Designing a minibinder against a Gossypium RNase H type-1 domain-containing protein

The target is an RNase H type-1 domain-containing protein from Gossypium.

Target sequence: MLLYPTPRAMVKGIWRLPNQGVIKLNFDASFVKNDKTATTAVLARNATGEIVGAETYLFEDITDAFVAEARACERALIFASKMCLRRLIVEGDSLTVITNIQKKKKDKSVLRPITHHIYNLGKCFEVVSYFAVPRVANEAAHTLAMEGRKRKVCGSWVHGVPGSVRMAALKDCSAWFQRS

Starting binder sequence: MTKEEREEKYDSALDEAEEKAKDDPDYLYKLLENAQNAAEEIDDEEEGEEFYWKIYNRVMEIVQ

Predicted complex (target, then binder):
Amino acid sequence: MLLYPTPRAMVKGIWRLPNQGVIKLNFDASFVKNDKTATTAVLARNATGEIVGAETYLFEDITDAFVAEARACERALIFASKMCLRRLIVEGDSLTVITNIQKKKKDKSVLRPITHHIYNLGKCFEVVSYFAVPRVANEAAHTLAMEGRKRKVCGSWVHGVPGSVRMAALKDCSAWFQRS
Amino acid sequence: MTKEEREEKYDSALDEAEEKAKDDPDYLYKLLENAQNAAEEIDDEEEGEEFYWKIYNRVMEIVQ
């Protein structure tokens, strides 16, 4: 019998293909508190699960993990804008960050400049929707963030990604097609 | 809205979800988006997270 609350790791889910004509962006950040740095990641995939772009970005002077994750979403939209994408589903694995991006009054001054910029960036797209997903459905973006942290450089890909990220994306597709 | 009223609302919505998703491909996304908004309105951050991830799990059971 468990004496403690069920861990978040029991939250189930799979990465879901976006509808035709929609690009799904998964974002995450790897925050290193001692260095006050964060590496953000975004992975863009189409309706067949193909990676159409990816980016890592290195931030300095980052104060906490929520700021790092909000910066990752900001980078995701900048990246999507540069790629001239129009219809987006944007996923991250922090409910707090996602809800601050959508409505904005629960969290306060620290995230507000970033979420305000995200709001303005969002006006450039035909449609953008934000969803909180469990880590298991965001594993490819998490892997990309960890790879970027190891390399300590910004990266941008249109074709090809680190092998670990490619494997994580393949696992996402396998899980989706075997879901029934 | 009380915790009990919220739970009743979403239990009802989930009971109907499989049939409604047949007629509206975006129904489950709309349900999750509404659940995110409801979770934001819960003052206790832990309670909000428990609420949302419970709904998320139920939705994923429907799509499987």
């Amino acid at each position: 019998m468990l004496l403690y609350p069920t861990p978040r790791a029991m939250v189930k889910g799979i990465w879901r293909l976006p509808n035709q004509g929609v690009i799904k962006l998964n974002f995450d950040a790897s925050f290193v508190k001692n260095d006050k740095t964060a590496t953000t990641a975004v992975l863009a995939r189409n309706a067949t699960g193909e990676i159409v772009g990816a980016e890592t970005y290195l931030f300095e002077d980052i104060t906490d993990a929520f700021v790092a994750e909000a910066r990752a979403c900001e980078r995701a939209l900048i990246f999507a804008s540069k790629m001239c994408l129009r219809r987006l589903i944007v996923e991250g694995d922090s409910l707090t960050v996602i809800t601050n991006i959508q409505k904005k009054k629960k969290d306060k001054s620290v995230l507000r400049p970033i979420t305000h910029h995200i709001y303005n960036l969002g006006k450039c797209f035909e449609v953008v929707s934000y969803f909180a997903v469990p880590r298991v459905a965001n594993e490819a973006a998490h892997t990309l963030a960890m790879e970027g942290r190891k390399r300590k450089v910004c990266g941008s890909w249109v074709h090809g990604v680190p092998g670990s990220v490619r494997m994580a994306a393949l696992k996402d597709c396998s899980a989706w097609f075997q879901r029934s | 809205m009380t915790k009990e009223e919220r739970e009743e609302k979403y239990d009802s919505a989930l009971d109907e979800a499989e049939e409604k998703a047949k007629d509206d491909p975006d129904y489950l996304y709309k349900l999750l988006e509404n659940a995110q908004n409801a979770a934001e309105e819960i003052d206790d951050e832990e309670e909000g997270e428990e609420f949302y991830w419970k709904i998320y799990n139920r939705v994923m059971e429907i799509v499987q």

All structures here are computed rather than measured, so read every effect on binding as a prediction.

Step 1. How would mutating the binder's tyrosine 29 to alanine change its engagement with the target?

Result: Predicted engagement weakens greatly. Tyr29, on the binder's helix 2, rests against target Phe131, and with alanine there the binder cannot be placed reliably. A methyl group probably cannot replace the contact between two aromatic rings. The starting sequence remains the working design.

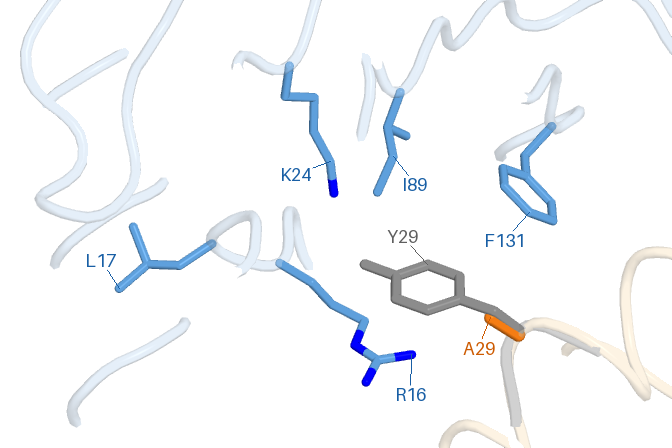
Tyrosine 29 to alanine, laid onto the earlier pose, with the old side chain gray, the new one orange and target residues, including Arg16 and Phe131, blue. The close-ups each come from a single predicted structure, whose polar contacts are dashed; the text follows the consensus of the predictions, so the two can differ.

Step 2. True or false: the glutamine 36 to serine variant would outperform the working design in binding the target.

Result: False, it is predicted to underperform by far, and is dropped. From helix 2, Gln36 hydrogen bonds to the target's Gln102 and the backbone of Tyr130 and Ala132, while lying against Phe131. Serine is polar too, but likely too short to span these partners, and no dependable binding arrangement emerges.

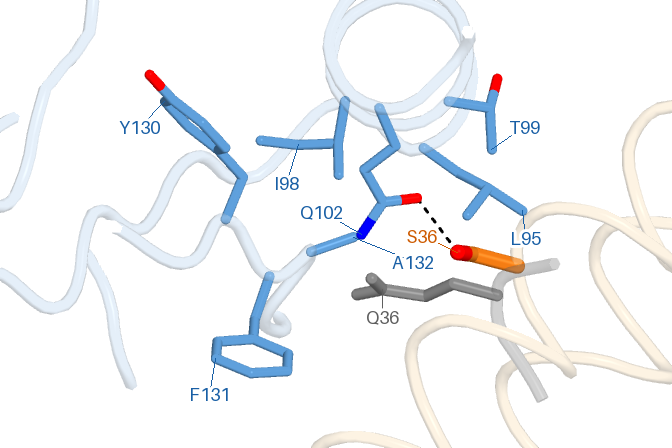
Glutamine 36 to serine, with target Gln102, Tyr130, Phe131 and Ala132.

Step 3. Does the variant with glutamate 45 to arginine and tyrosine 56 to phenylalanine retain less affinity than the working design?

Result: Yes, it is expected to retain far less, so neither mutation is kept. On the binder's helix 3, Glu45 hydrogen bonds to target Thr96, and Tyr56 lies against target Val11, Val133 and Pro134. The variant's placement is uncertain, and this step cannot separate the charge reversal from the loss of the hydroxyl.

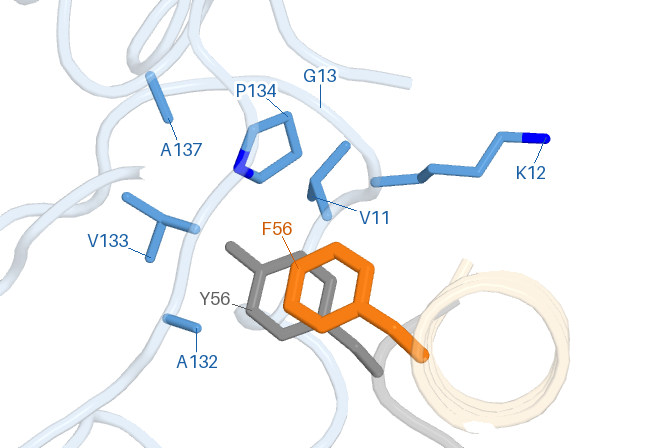
Tyrosine 56 to phenylalanine, with target Val11, Val133 and Pro134.

Step 4. What's the verdict on glutamate 33 to arginine together with glutamine 36 to valine?

Result: Unfavourable, with much weaker predicted binding. Glu33 on helix 2 only grazes target Gln102 and Phe131, whereas Gln36 makes hydrogen bonds that a valine side chain cannot. Losing those is a plausible reason why the variant has no convincing fit, though the arginine may contribute. Both mutations are discarded.

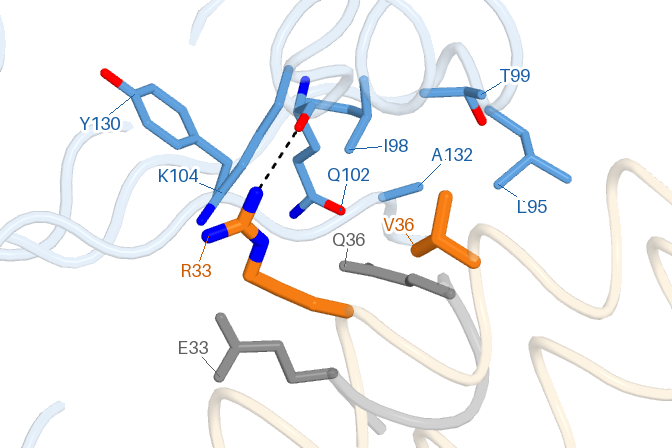
Glutamine 36 to valine and glutamate 33 to arginine, with target Gln102, Tyr130 and Ala132.

Step 5. Does the variant with aspartate 26 to glutamate and methionine 60 to tyrosine bind less well than the working design?

Result: Yes, far less well in the model, and it is set aside. Asp26 on helix 2 hardly reaches target Asn19, while Met60 on helix 3 leans on target Arg16. The variant cannot be positioned with confidence. A rigid ring may fit poorly where flexible methionine sits, but neither mutation is tested alone.

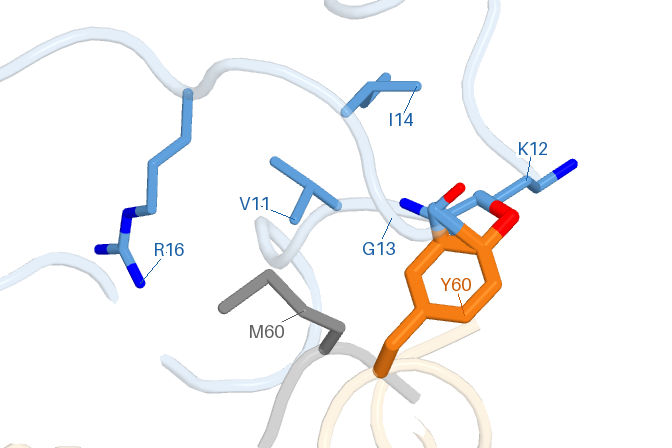
Methionine 60 to tyrosine, with target Val11, Lys12, Gly13, Ile14 and Arg16.

Step 6. Would the valine 63 to leucine variant bind the target better or worse than the working design?

Result: Better, by prediction. Near the end of helix 3, Val63 touches target Arg16. Leu63 keeps that contact and adds a hydrogen bond to Arg16 through its own backbone. The longer side chain may settle against the arginine's hydrocarbon stem in a way that brings the backbone into range. Leu63 joins the working design.

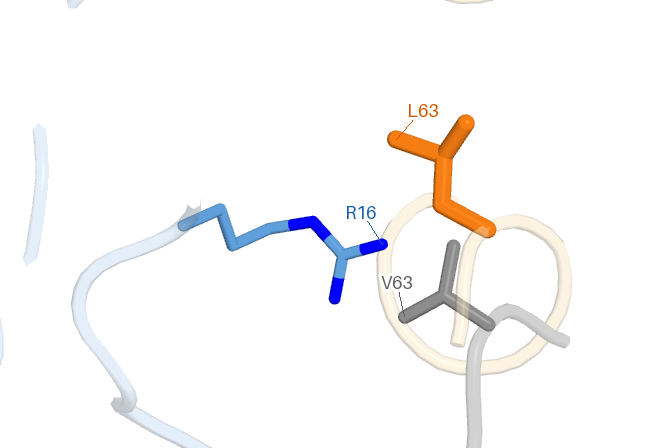
Valine 63 to leucine, with target Arg16.

Step 7. How would tyrosine 29 to isoleucine plus glutamate 49 to tyrosine change the binder's engagement with the target?

Result: Modelled engagement weakens sharply, and the pair is rejected. Beforehand, Tyr29 meets target Phe131 and Glu49, on helix 3, meets target Leu95; afterwards there is no trustworthy pose to inspect. As in step 1, losing the aromatic ring at position 29 may matter, although the added bulk at 49 could also hurt.

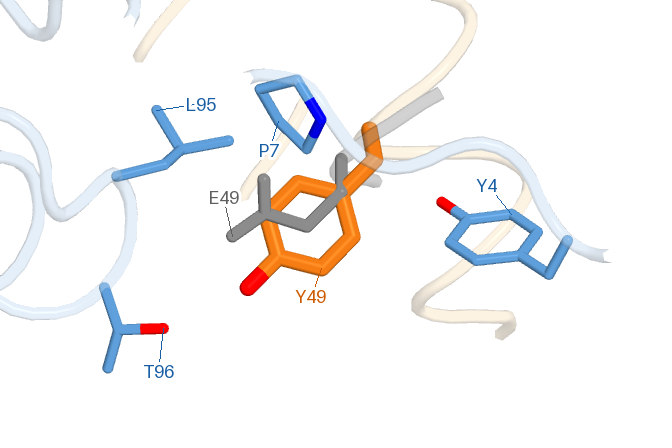
Glutamate 49 to tyrosine, with target Tyr4, Pro7, Leu95 and Thr96.

Step 8. True or false: the variant with tyrosine 29 to phenylalanine and glutamate 33 to isoleucine would outperform the working design.

Result: False, the two roughly tie in predicted binding. Phe29 preserves the contact with target Phe131, and Ile33 now presses against that same ring, which Glu33 only skims. This suggests that position 29 needs its ring more than its hydroxyl, though the two mutations could offset each other. The working design is unchanged.

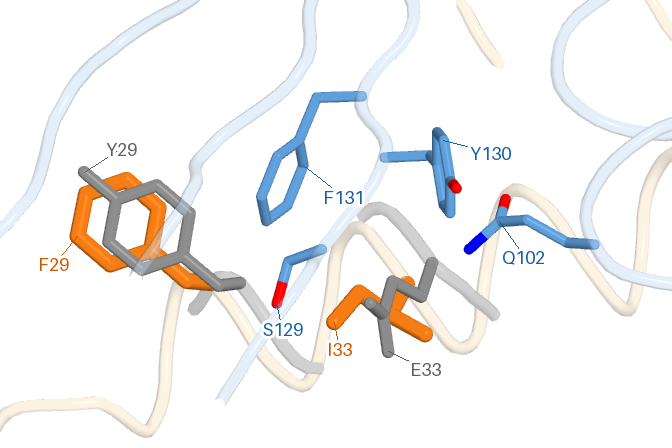
Glutamate 33 to isoleucine and tyrosine 29 to phenylalanine, with target Gln102, Ser129, Tyr130 and Phe131.

Step 9. Does the tyrosine 52 to leucine variant retain less affinity than the working design?

Result: Yes, its predicted affinity is far lower. Tyr52 on helix 3 nestles against target Leu95 and Ala132 and hydrogen bonds to the Ala132 backbone. Leucine is hydrophobic but lacks both the reach and the hydroxyl, which probably explains why the variant finds no reliable seat. Tyr52 stays.

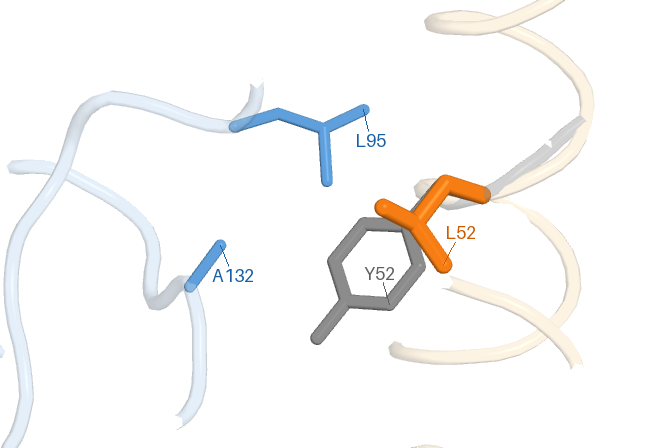
Tyrosine 52 to leucine, laid onto the earlier pose, with target Leu95 and Ala132.

Step 10. What's the verdict on glutamate 49 to histidine combined with tyrosine 56 to phenylalanine?

Result: Unfavourable, with weaker computed binding. His49 keeps the contact with target Leu95 and adds a hydrogen bond to target Thr96. Phe56 still meets target Val133 and Pro134 but loses Val11. Whatever the new bond contributes, it does not rescue the pair, and neither mutation is carried forward.

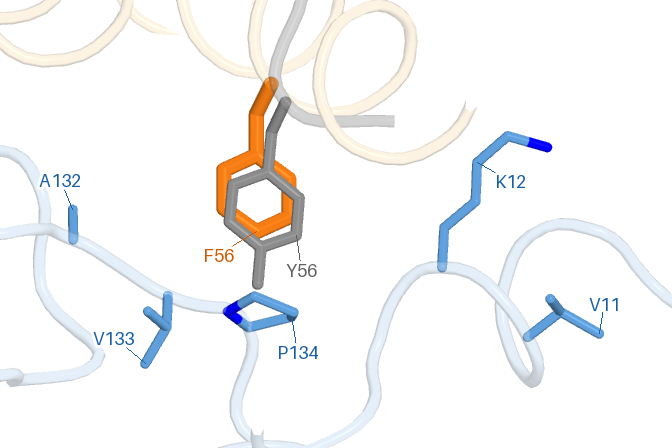
Tyrosine 56 to phenylalanine, with target Val11, Lys12, Val133 and Pro134.

Step 11. Does the variant with only tyrosine 56 to phenylalanine bind less well than the working design?

Result: Yes, it is predicted to bind less well. Phe56 again holds target Val133 and Pro134 and loses Val11, and a new hydrogen bond from binder Tyr29 to target Arg16 does not compensate. The isolated mutation shows a cost to removing the hydroxyl, perhaps because it extends the ring's reach across the target's loops. Tyr56 is retained.

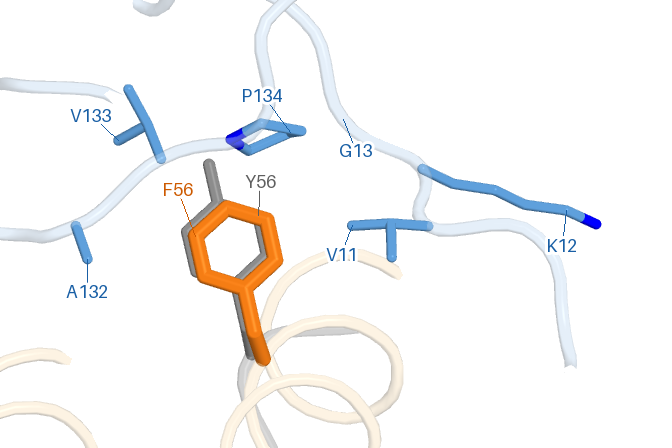
Tyrosine 56 to phenylalanine, with target Val11, Gly13, Val133 and Pro134.

Step 12. Would the variant with glutamate 49 to isoleucine and methionine 60 to tyrosine bind better or worse than the working design?

Result: Far worse, according to the prediction, so it is dropped. Ile49 still touches target Leu95, but Tyr60 meets target Lys12, Gly13 and Ile14 instead of Arg16, and the binder shifts. Together with step 5, this casts suspicion on tyrosine at 60, although it has a companion mutation both times.

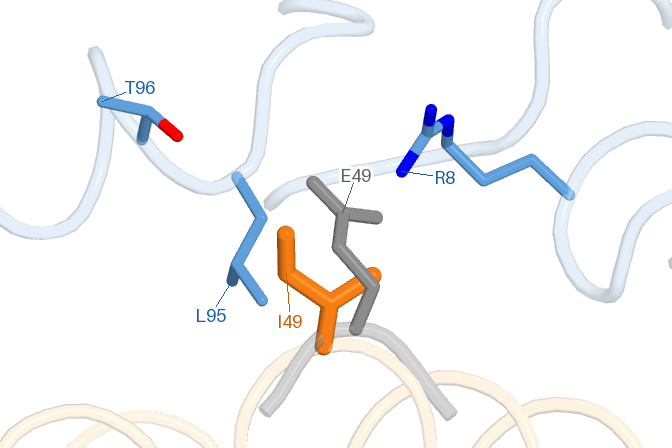
Glutamate 49 to isoleucine, with target Arg8, Leu95 and Thr96.

Step 13. How would asparagine 37 to leucine plus glutamate 49 to glutamine change the binder's engagement with the target?

Result: Predicted engagement strengthens, and both mutations enter the working design. On helix 2, Asn37 only brushes target Gln102, whereas Leu37 lies against both Gln102 and Lys103. Gln49 stays on target Leu95. Elsewhere, binder Gln36 gains contact with that leucine, and binder Asn57 loses its hydrogen bond to the backbone of target Lys12. Leu37 may suit the hydrocarbon stems of its polar partners, and a neutral amide at 49 may suit its hydrophobic neighbour, but neither can be credited alone.

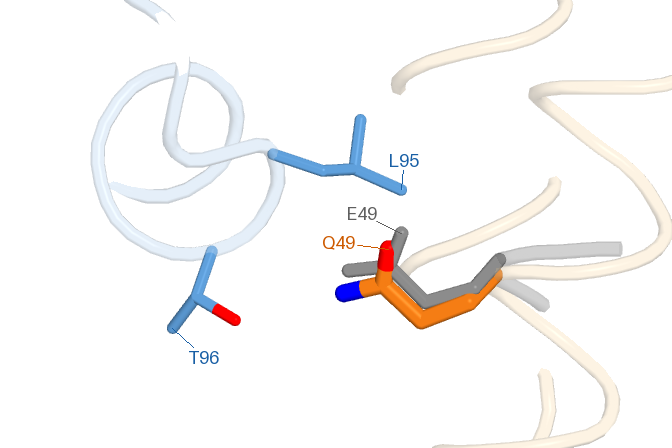
Glutamate 49 to glutamine, with target Leu95 and Thr96.

Step 14. True or false: the glutamate 45 to valine variant would outperform the working design in binding the target.

Result: False, it is expected to underperform badly. Glu45 by now makes only glancing contact with target Thr96. Val45 has no lasting partner on the target, and the binder adopts a different pose. So faint a contact does not explain so large a loss. Glu45 stays.

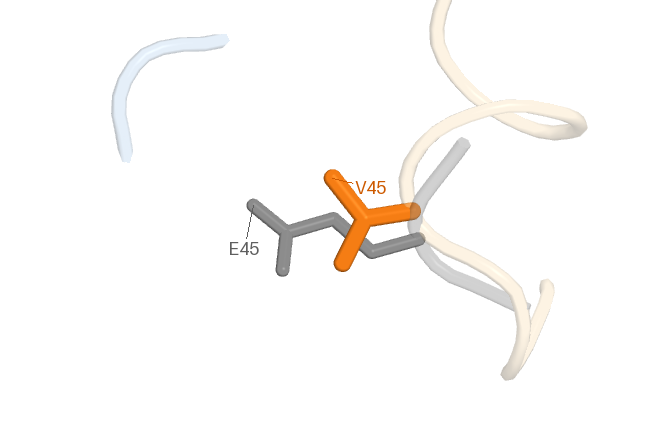
Glutamate 45 to valine, with the old binder laid onto the new pose and no target residue close enough to draw.

Step 15. Does the variant with lysine 54 to asparagine and glutamate 61 to methionine retain less affinity than the working design?

Result: Yes, far less by computation, and it is rejected. Neither original residue, both on helix 3, consistently touches the target, yet the variant cannot be placed reliably. The contacts offer no explanation; an effect on the binder's own helix is one possibility.

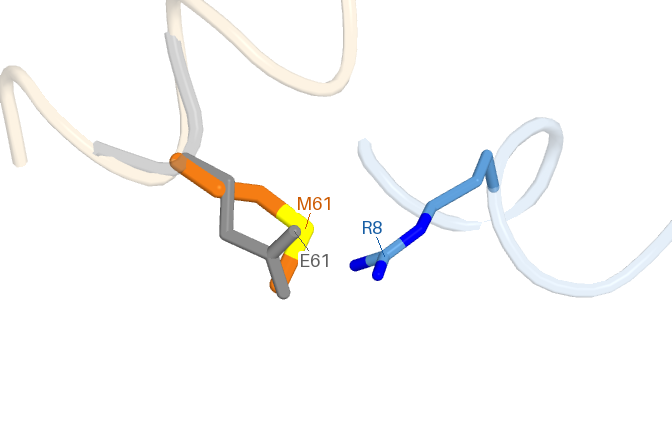
Glutamate 61 to methionine, laid onto the earlier pose, with target Arg8.

Step 16. What's the verdict on glycine 48 to alanine with lysine 54 to arginine?

Result: Neutral. Predicted binding is about the same. On helix 3, Ala48 skims target Leu95 just as glycine does, and Arg54, like lysine, finds no regular partner. Binder Gln36 loses touch with target Leu95, and the backbone of binder Leu63 loses its hydrogen bond to target Arg16, with no evident net cost. Neither mutation is adopted.

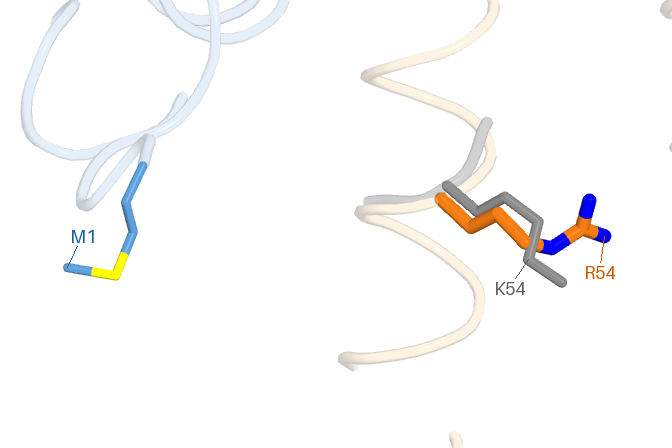
Lysine 54 to arginine, with target Met1.

Step 17. Does the variant with glutamate 40 to phenylalanine and tryptophan 53 to phenylalanine bind less well than the working design?

Result: Yes, modelled binding is weaker, and the pair is dropped. On helix 2, Phe40 keeps contact with target Thr99 and Lys103 and adds Asn100 and Lys106, but forfeits glutamate's salt bridge to Lys103. On helix 3, Phe53 meets target Ala132, Val133 and Pro134, as tryptophan does. The backbone bond from binder Leu63 to target Arg16 also disappears. The lost charge pair, the smaller ring or both may be responsible; touching more residues is no guarantee of improvement.

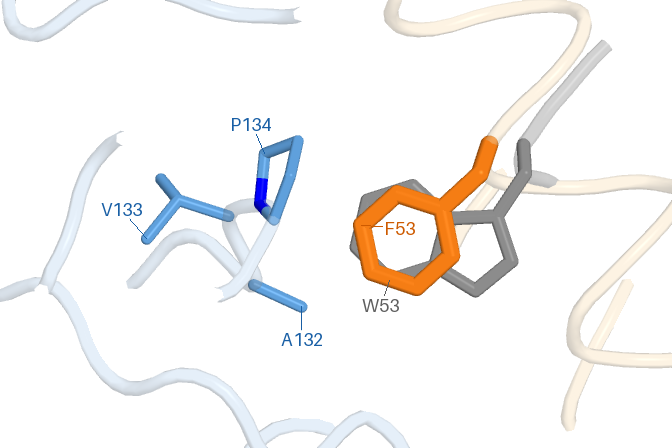
Tryptophan 53 to phenylalanine, with target Ala132, Val133 and Pro134.

The best design overall is that of step 13, carrying asparagine 37 to leucine, glutamate 49 to glutamine and valine 63 to leucine. It is predicted to bind far better than the start, and its interface is modelled with confidence.

Final binder sequence: MTKEEREEKYDSALDEAEEKAKDDPDYLYKLLENAQLAAEEIDDEEEGQEFYWKIYNRVMEILQ

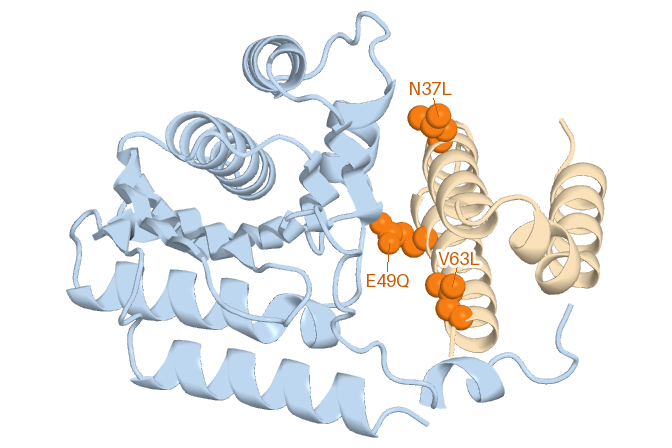
The whole final complex, with the target pale blue, the binder pale orange and the side chains that differ from the start as orange spheres.

The predictions favour a binder whose helices 2 and 3 cover the target's Tyr130 to Pro134 stretch and the neighbouring helix from Leu95 to Lys103. The clearest preferences in the binder are an aromatic ring at 29 against target Phe131, glutamine at 36 and tyrosine at 52 to hydrogen bond with the target's backbone, and tyrosine at 56 over target Val133 and Pro134. Leucine does better than valine at 63 beside target Arg16. Binder Leu32 also rests on target Phe131, though it is never varied.

Paired mutations give more tentative support to leucine at 37 along target Gln102 and Lys103, neutral glutamine at 49 beside target Leu95, glutamate at 40 for its salt bridge, a large tryptophan ring at 53 and flexible methionine at 60.

The predictions argue against shortening the side chains that reach the target's backbone, removing the ring at 29 or the hydroxyl at 56, and probably placing tyrosine at 60. They also counsel care with charged binder residues that make little or no contact, since replacing Glu45 with valine, or Lys54 and Glu61 together with neutral residues, greatly weakens modelled binding.